# Side-chain replacements in an antibody Fv directed at a PadR regulator

The target is a PadR N-terminal domain-containing transcription regulator from Pseudonocardiaceae, possibly a single domain of it: MVARREPKMTLPTQLVLGVLLAEPDKEHYGLEVCQAAGLPSGTVHPILARLESCGWVTSQWEEVDPREQGRPRRRYYRMTPDGVAAAQAAVARAHGSITRLGLLRAHPAGGT

The starting binder is an antibody Fv: VH: EVQLVQSGAEVKKPGESLKISCKGSGYSLIMYRVGWVRQMPGKGLEWMGDIWMFLSFIYYSEKFKVQVTISADKSISTAYLQWSSLKASDTAMYYCARDSDGSWLPLAYWGQGTLVTVSS VL: DIVMTQTPLSLSVTPGQPASISCRSSQSLVAGSGRNYLHWYLQKPGQSPQLLIYEASNRFEGVPDRFSGSGSGTDFTLKISRVEAEDVGVYYCMQTEERPYTFGQGTKVEIK

Structure prediction before any mutation:
Amino acid sequence: MVARREPKMTLPTQLVLGVLLAEPDKEHYGLEVCQAAGLPSGTVHPILARLESCGWVTSQWEEVDPREQGRPRRRYYRMTPDGVAAAQAAVARAHGSITRLGLLRAHPAGGT
Amino acid sequence: EVQLVQSGAEVKKPGESLKISCKGSGYSLIMYRVGWVRQMPGKGLEWMGDIWMFLSFIYYSEKFKVQVTISADKSISTAYLQWSSLKASDTAMYYCARDSDGSWLPLAYWGQGTLVTVSS
Amino acid sequence: DIVMTQTPLSLSVTPGQPASISCRSSQSLVAGSGRNYLHWYLQKPGQSPQLLIYEASNRFEGVPDRFSGSGSGTDFTLKISRVEAEDVGVYYCMQTEERPYTFGQGTKVEIK
């Protein structure tokens, strides 16, 4: 029996993967992913959970001292090496289809 | 082996426009972040900004954001650096550089550089 | 902007002798994961820069083991255990903890 590993390439999933793939092994926090992708947290968090369940992403609590940061520890996500390779291929395929149909909208990094 | 190829050297006069290019040798840059780095004659390296073509994410160093435009043409997988009006002080070597494969590691692979000479 | 300060700015080394270059940042380069986003590059005469060491201490592919990096937080060191003629050039540290990315001033290494 073989479990399905690749998530469906819906437009929101492609946007989340796009944010992660821009800096694949860097620490990504859920709120920052929402802002960069232009998506609400109720959309982003289920996508991150699916990406983690298929092994494309892992999550961890940050190690830095909360007292130095002035806030509670946050959960961060980053792509696995296998996840980067698989996601690059999947997004590239879907990007071509979506661009041909005119559906993808770019979102500026560091937008308001 | 060279993985990034930049356009050839340019000799220009002040006030002229210029667009230089960077592309992957035999592969697409769409899924890589491409940075631009300036090196003035006899000086060190300066990060100018970067672009990720897929979502058109562009970040400029504050020093350069009004002096150059970073752009791309996704259909030919090419990143660009351009000036609308060159100054003599723009004389420099300009490098493009991209992330490593598999993990985030910026400026891992570098183009050969494009020498831009601006003189009256 | 994070200011990166290298010392010394110039270094003359007898062939086969060790060399050591210091890099200091104006603020910590430690990410939430505990990783240090400090990298070392070499620009040989007439060539493009090349990555030597990433994340303070990891040798990039193809880099000889005579190169080593150490340090954490704000203080970092690159060491060359035995300098060879091919190691001549300018060494730069560079941080990627936050944009804009910034380089040190460079350290010119020569054979005397």

The site comprises a target helix bearing Gly18, Leu21 and Ala22, the largely acidic loop from Glu23 to Glu27, and a second helix bearing Val91 and His95. Initially, heavy CDR-H2 covers the helices, while the light chain and heavy Trp104 meet the loop. Binder residues are marked heavy or light and numbered sequentially along each chain; unmarked residues belong to the target. All structures and outcomes are computed predictions, not laboratory measurements.

## 1. Light Arg35 to Lys

Light Arg35, in CDR-L1, forms salt bridges with Asp25 and Glu27 and hydrogen-bonds to the Asp25 backbone, although it lies near the like-charged Arg78. With lysine, binding is predicted to be looser than for the parent sequence, the best design so far, which is retained.

No reliable pose emerges. Since the charge is preserved, arginine's reach and multiple hydrogen-bond donors probably matter.

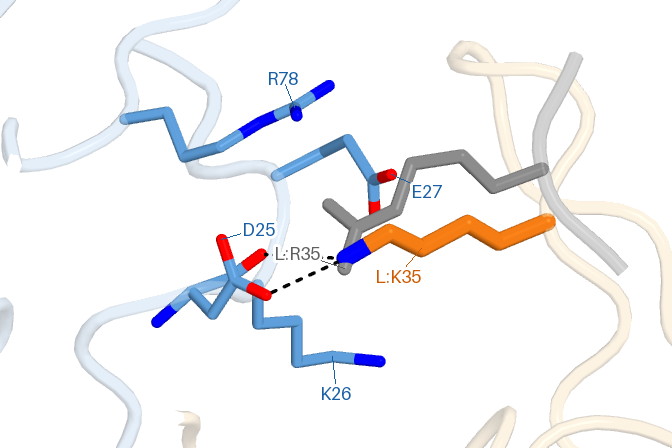
Light Arg35 to Lys, with the old side chain gray, the new one orange, and target Asp25, Lys26, Glu27 and Arg78 blue. Here and below, any dashes link polar atoms that lie close in one sampled model; the discussion ignores those that don't recur across predictions.

## 2. Heavy Asp101 to Asn and heavy Gly102 to Asn

In CDR-H3, heavy Asp101 has no stable target contact and heavy Gly102 only grazes Val84. With asparagine at both, the design is predicted to bind far less tightly and is discarded.

Its pose is too uncertain to interpret. Removing a charge or a flexible glycine could disturb the loop, but this design cannot separate the two.

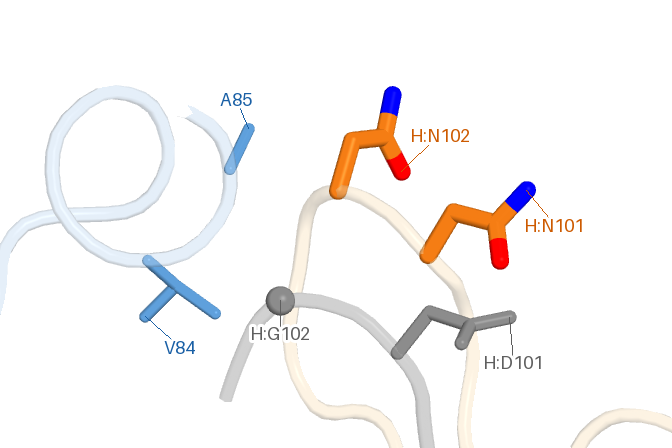
Heavy Asp101 to Asn and heavy Gly102 to Asn, beside target Val84 and Ala85.

## 3. Heavy Trp52 to Phe and light Phe60 to Tyr

Heavy Trp52, in CDR-H2, rests on Leu21 and Ala22, while light Phe60, in CDR-L2, makes no lasting contact. The computed effect of replacing both is positive for binding, and this design becomes the parent sequence.

Heavy Phe52 keeps both partners and adds Gly18, and heavy Met31 now meets Gln88. Light Tyr60 remains unengaged. A smaller ring may sit closer to the helix where glycine leaves room, although neither replacement is tested alone.

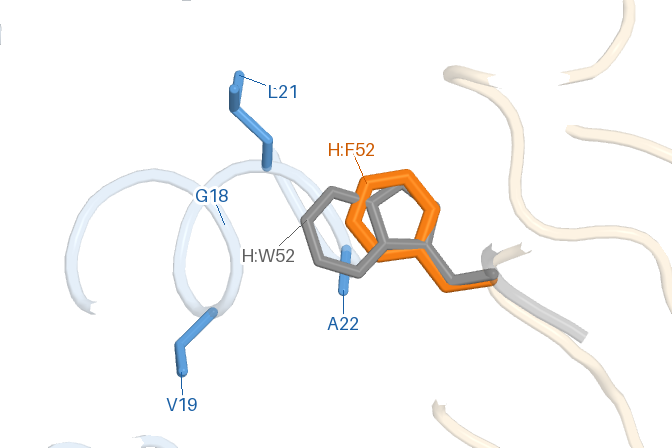
Heavy Trp52 to Phe, with target Gly18, Val19, Leu21 and Ala22.

## 4. Heavy Asp99 to Arg

Heavy Asp99, in CDR-H3, has no consistent partner on the target. With its charge reversed, binding is predicted to be tighter, and the replacement is carried forward.

Heavy Arg99 lies against Pro24 and hydrogen-bonds to Gln88, while heavy Met31 gains Leu21. A long, positive side chain plausibly suits a position between the acidic loop and the second helix.

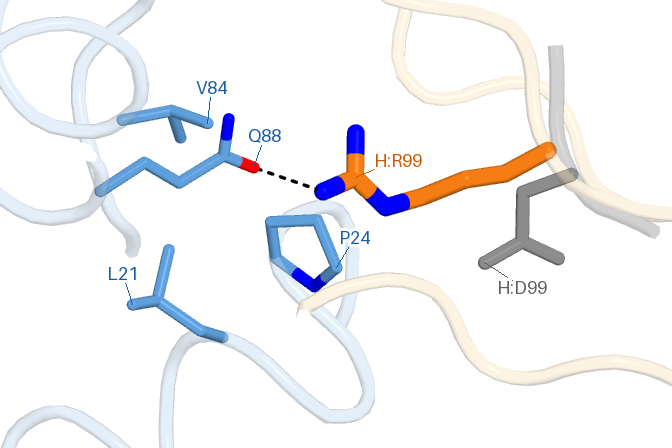
Heavy Asp99 to Arg, with target Leu21, Pro24, Val84 and Gln88.

## 5. Heavy Met31 to Leu

Heavy Met31, in CDR-H1, contacts Leu21, Gln88 and Val91. The leucine design is expected to bind more tightly and becomes the parent sequence.

Heavy Leu31 keeps Gln88 and Val91 and exchanges Leu21 for Ala92. Its branched, less flexible side chain may fit the second helix at a smaller cost in conformational freedom.

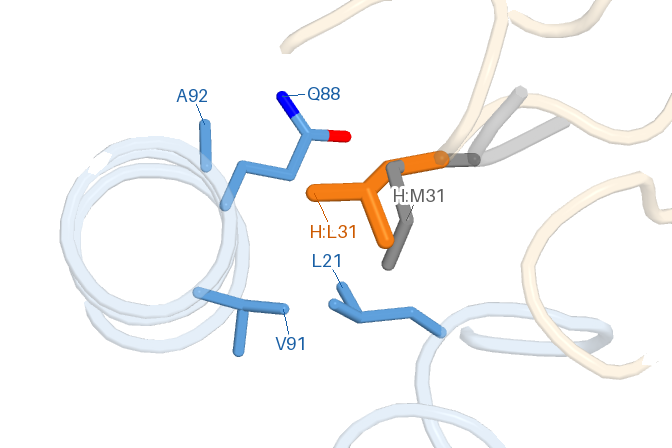
Heavy Met31 to Leu, with target Leu21, Gln88, Val91 and Ala92.

## 6. Heavy Leu31 to Val

This replacement shortens the side chain resting on Gln88, Val91 and Ala92. The computed effect on binding is negative, so leucine stays.

Heavy Val31 reaches the same residues, but the pose shifts. Heavy Arg33 gains a salt bridge with Glu23, while heavy Phe57 leaves Ala36 and hydrogen bonds break between heavy Arg99 and Gln88 and between light Arg35 and the Asp25 backbone. Seating the shorter residue apparently compromises contacts elsewhere.

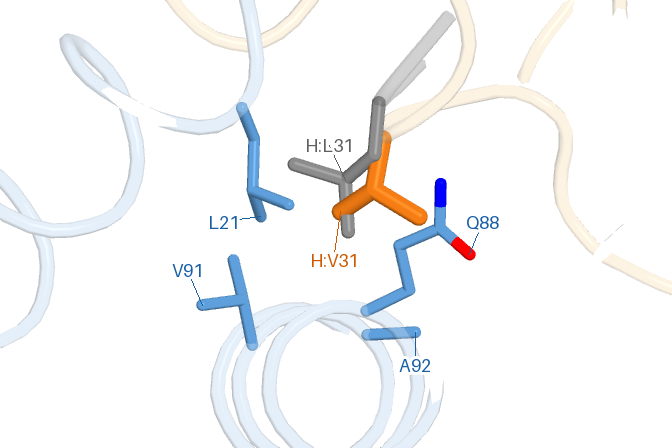
Heavy Leu31 to Val, with target Leu21, Gln88, Val91 and Ala92.

## 7. Heavy Arg99 to Gln

Heavy Arg99, which spans Pro24 and Gln88, becomes shorter and neutral. Predicted binding is looser, and arginine is kept.

Heavy Gln99 instead hydrogen-bonds to the Leu21 backbone. Heavy Ile30 loses His95, heavy Leu31 loses Ala92, and light Tyr37 trades its bond to the Asp25 backbone for packing against Glu27. Polarity alone seems an inadequate substitute for arginine's length and charge.

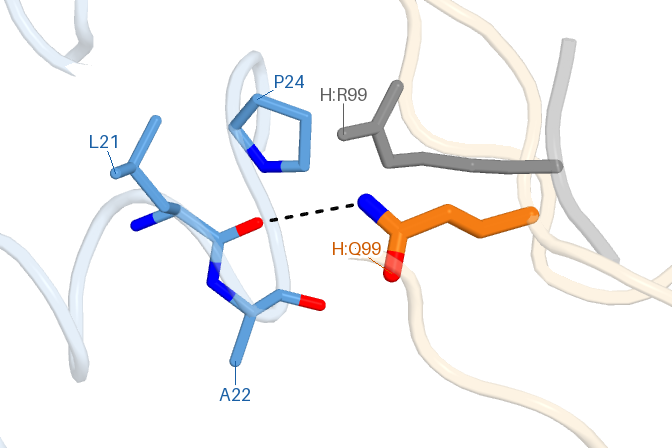
Heavy Arg99 to Gln near target Leu21, Ala22 and Pro24, with the old binder superposed on the new pose.

## 8. Heavy Ser56 to Asp

Heavy Ser56, in CDR-H2, makes no persistent target contact. The aspartate design is predicted to bind about as tightly as the parent sequence and is not adopted.

The carboxylate also finds no partner, which probably explains its indifference.

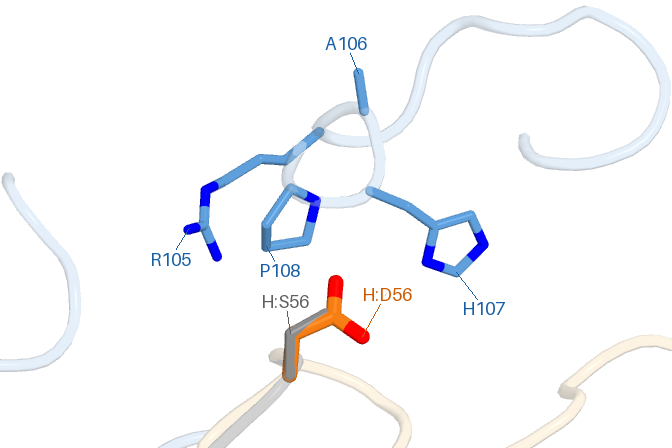
Heavy Ser56 to Asp, with target Arg105, Ala106, His107 and Pro108.

## 9. Heavy Gly102 to Asn and heavy Ser103 to Arg

Neither CDR-H3 residue steadily engages the target in the parent sequence. The computed effect of the pair on binding is flat, and neither is retained.

Heavy Asn102 meets Pro81, and heavy Arg103 forms a salt bridge with Asp25. As the pose shifts, heavy Arg33 and heavy Trp104 gain Glu23, but contacts with Gln14, Ala22 and Ala92 are among those exchanged. Gains and losses may cancel.

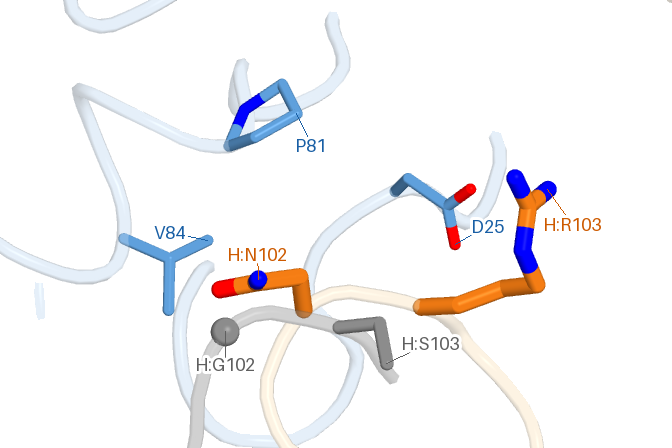
Heavy Gly102 to Asn and heavy Ser103 to Arg, with target Asp25, Pro81 and Val84.

## 10. Light Thr96 to Asn

Light Thr96, in CDR-L3, hydrogen-bonds to Lys26 through its backbone. With asparagine, predicted binding is on par with the parent sequence, which stands.

Light Asn96 preserves that bond and adds one to Asp25. The addition may merely repay the cost of displacing water from both polar groups.

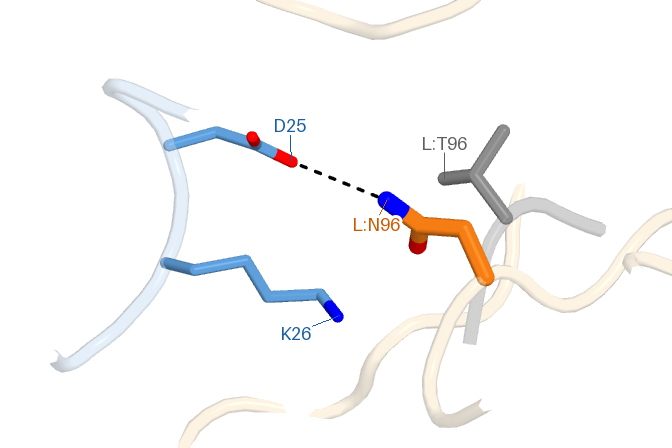
Light Thr96 to Asn, with target Asp25 and Lys26.

## 11. Heavy Asp101 to Asn and heavy Ser103 to Arg

Heavy Asp101 only brushes Gln88, and heavy Ser103 has no regular partner. The design with both replacements is expected to bind less tightly and is set aside.

Heavy Asn101 makes no stable contact and heavy Arg103 just reaches Val84, so contacts explain little. Designs 2 and 11 both remove heavy Asp101, whereas their other replacements are tolerated together in design 9. This suggests, without isolating it, that the aspartate supports the loop's conformation.

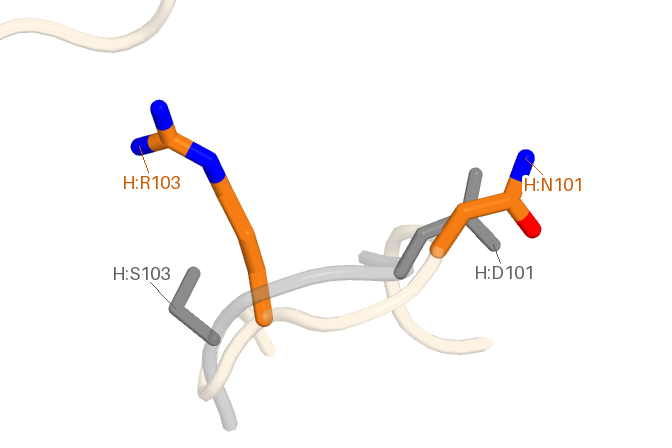
Heavy Asp101 to Asn and heavy Ser103 to Arg, with no target residue near enough to draw.

## 12. Heavy Leu107 to Phe

Heavy Leu107, in CDR-H3, has no sustained contact with the target. Computed binding is essentially unchanged by phenylalanine, and leucine remains.

The ring is likewise unengaged, suggesting that extra bulk is accommodated without contributing to the interface.

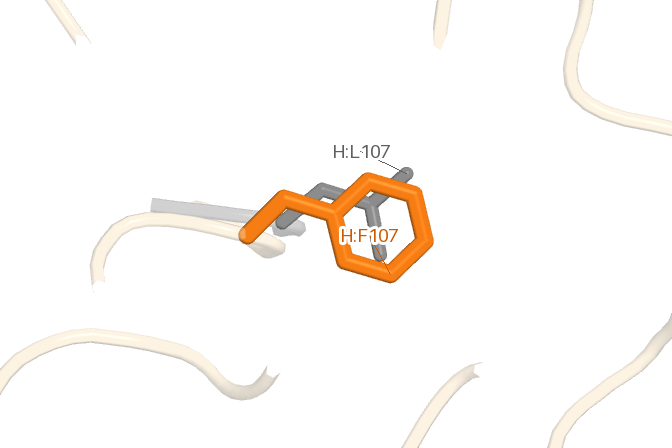
Heavy Leu107 to Phe, with no target residue within drawing range.

## 13. Light Glu97 to Tyr

The backbone of light Glu97, in CDR-L3, hydrogen-bonds to Lys26. The tyrosine design is predicted to match the parent sequence in affinity and is not carried forward.

Light Tyr97 loses that contact, and light Tyr37 exchanges its bond to the Asp25 backbone for packing against Glu27. These bonds appear dispensable or readily compensated.

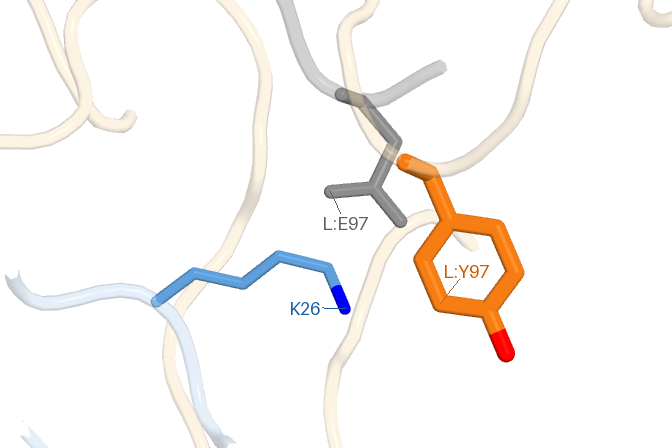
Light Glu97 to Tyr, beside target Lys26.

## 14. Heavy Phe52 to Tyr

This replacement adds a hydroxyl to the ring covering Gly18, Leu21 and Ala22. The design is modelled as binding about equally tightly, so phenylalanine stays.

Heavy Tyr52 hydrogen-bonds to the Gly18 backbone and keeps Ala22, but loses Leu21. Elsewhere, heavy Arg33 moves from Ala22 to Glu23, heavy Trp104 gains Glu23 and heavy Arg99 bonds to the Leu21 backbone, while heavy Ile30 loses His95 and heavy Leu31 loses Ala92. The new contacts seem only to offset the lost packing.

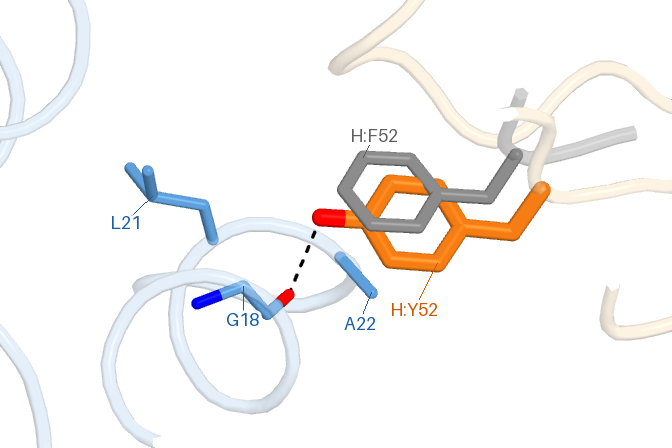
Heavy Phe52 to Tyr, with target Gly18, Leu21 and Ala22.

## 15. Heavy Gly102 to Asn and light Thr96 to Asn

Heavy Gly102 lacks a stable partner, while the backbone of light Thr96 bonds to Lys26. The computed outcome of replacing both is neutral for binding, leaving the parent sequence in place.

Light Asn96 again adds a bond to Asp25, heavy Asn102 stays unengaged, and heavy Trp104 gains Thr80. These additions apparently contribute little.

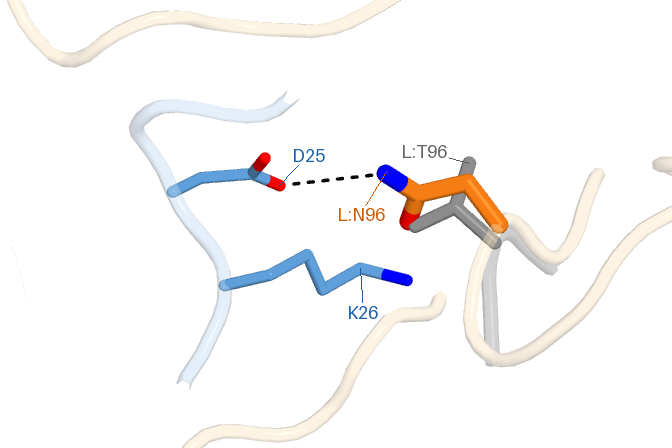
Light Thr96 to Asn, beside target Asp25 and Lys26.

## 16. Heavy Leu31 to Trp

A large indole replaces the side chain seated on Gln88, Val91 and Ala92. Binding is predicted to be looser, and leucine is retained.

Heavy Trp31 contacts Leu21 and Gln88 in a shifted pose. Heavy Trp104 gains contacts along the acidic loop, but heavy Ile30 loses His95, heavy Arg33 loses Ala22 and heavy Phe54 loses Gln14. Together with methionine and valine, this suggests that the position selects for both size and shape.

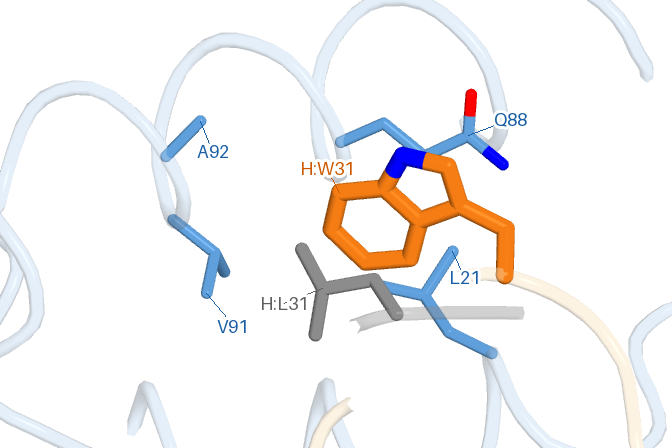
Heavy Leu31 to Trp, with target Leu21, Gln88, Val91 and Ala92.

## 17. Heavy Arg99 to Asp

Heavy Arg99, in contact with Pro24 and Gln88, returns to its starting identity. The design is predicted to bind far less tightly, and arginine stays.

Heavy Asp99 loses both contacts and lies near Asp25. Repulsion between the carboxylates probably compounds the loss, despite a new salt bridge between heavy Arg33 and Glu23.

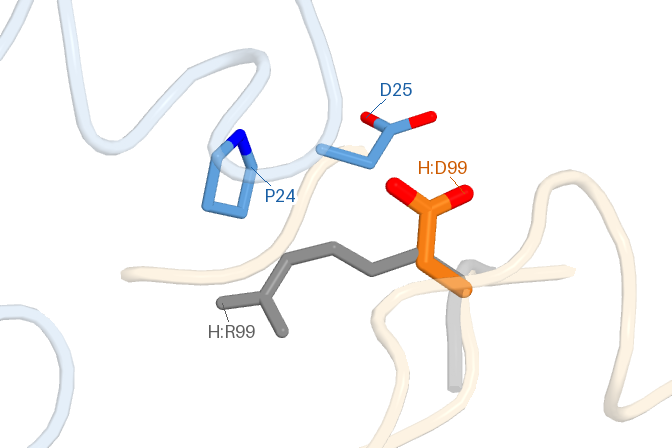
Heavy Arg99 to Asp near target Pro24 and Asp25, with the old binder superposed on the new pose.

## The preferred design and what the target favors

Design 5 is the best overall, with predicted binding far better than at the start. It carries heavy Met31 to Leu, heavy Trp52 to Phe, heavy Asp99 to Arg and light Phe60 to Tyr.

Its sequence is: VH: EVQLVQSGAEVKKPGESLKISCKGSGYSLILYRVGWVRQMPGKGLEWMGDIFMFLSFIYYSEKFKVQVTISADKSISTAYLQWSSLKASDTAMYYCARRSDGSWLPLAYWGQGTLVTVSS VL: DIVMTQTPLSLSVTPGQPASISCRSSQSLVAGSGRNYLHWYLQKPGQSPQLLIYEASNRYEGVPDRFSGSGSGTDFTLKISRVEAEDVGVYYCMQTEERPYTFGQGTKVEIK

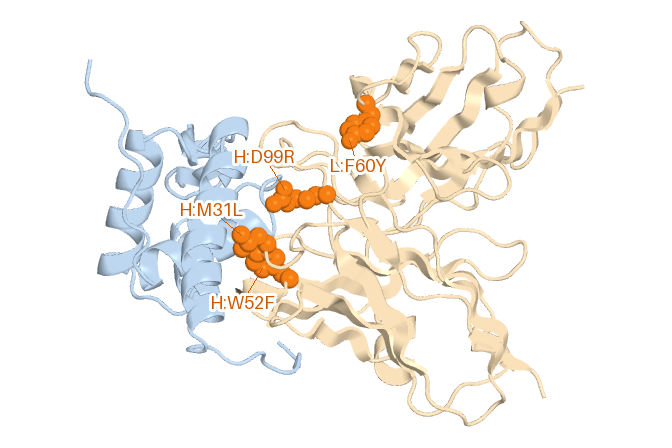
The final complex, with the target pale blue, the binder pale orange and side chains differing from the start as orange spheres.

On the helices, the predictions favor well-fitted hydrophobic side chains: leucine at heavy 31 against Gln88, Val91 and Ala92, and phenylalanine or tyrosine at heavy 52 over Gly18 and Ala22, with heavy Phe54 spanning both helices. Around the acidic loop they favor arginine, at heavy 99 to reach Pro24 and Gln88 and at light 35 to engage Asp25 and Glu27. Light Arg99, which is never varied, pairs with Glu23.

They disfavor valine or tryptophan at heavy 31, lysine at light 35, and glutamine or especially aspartate at heavy 99. Less directly, they argue for keeping heavy Asp101. Extra polar contacts with Asp25 bring no predicted gain, so a new contact is best judged by what happens across the whole interface.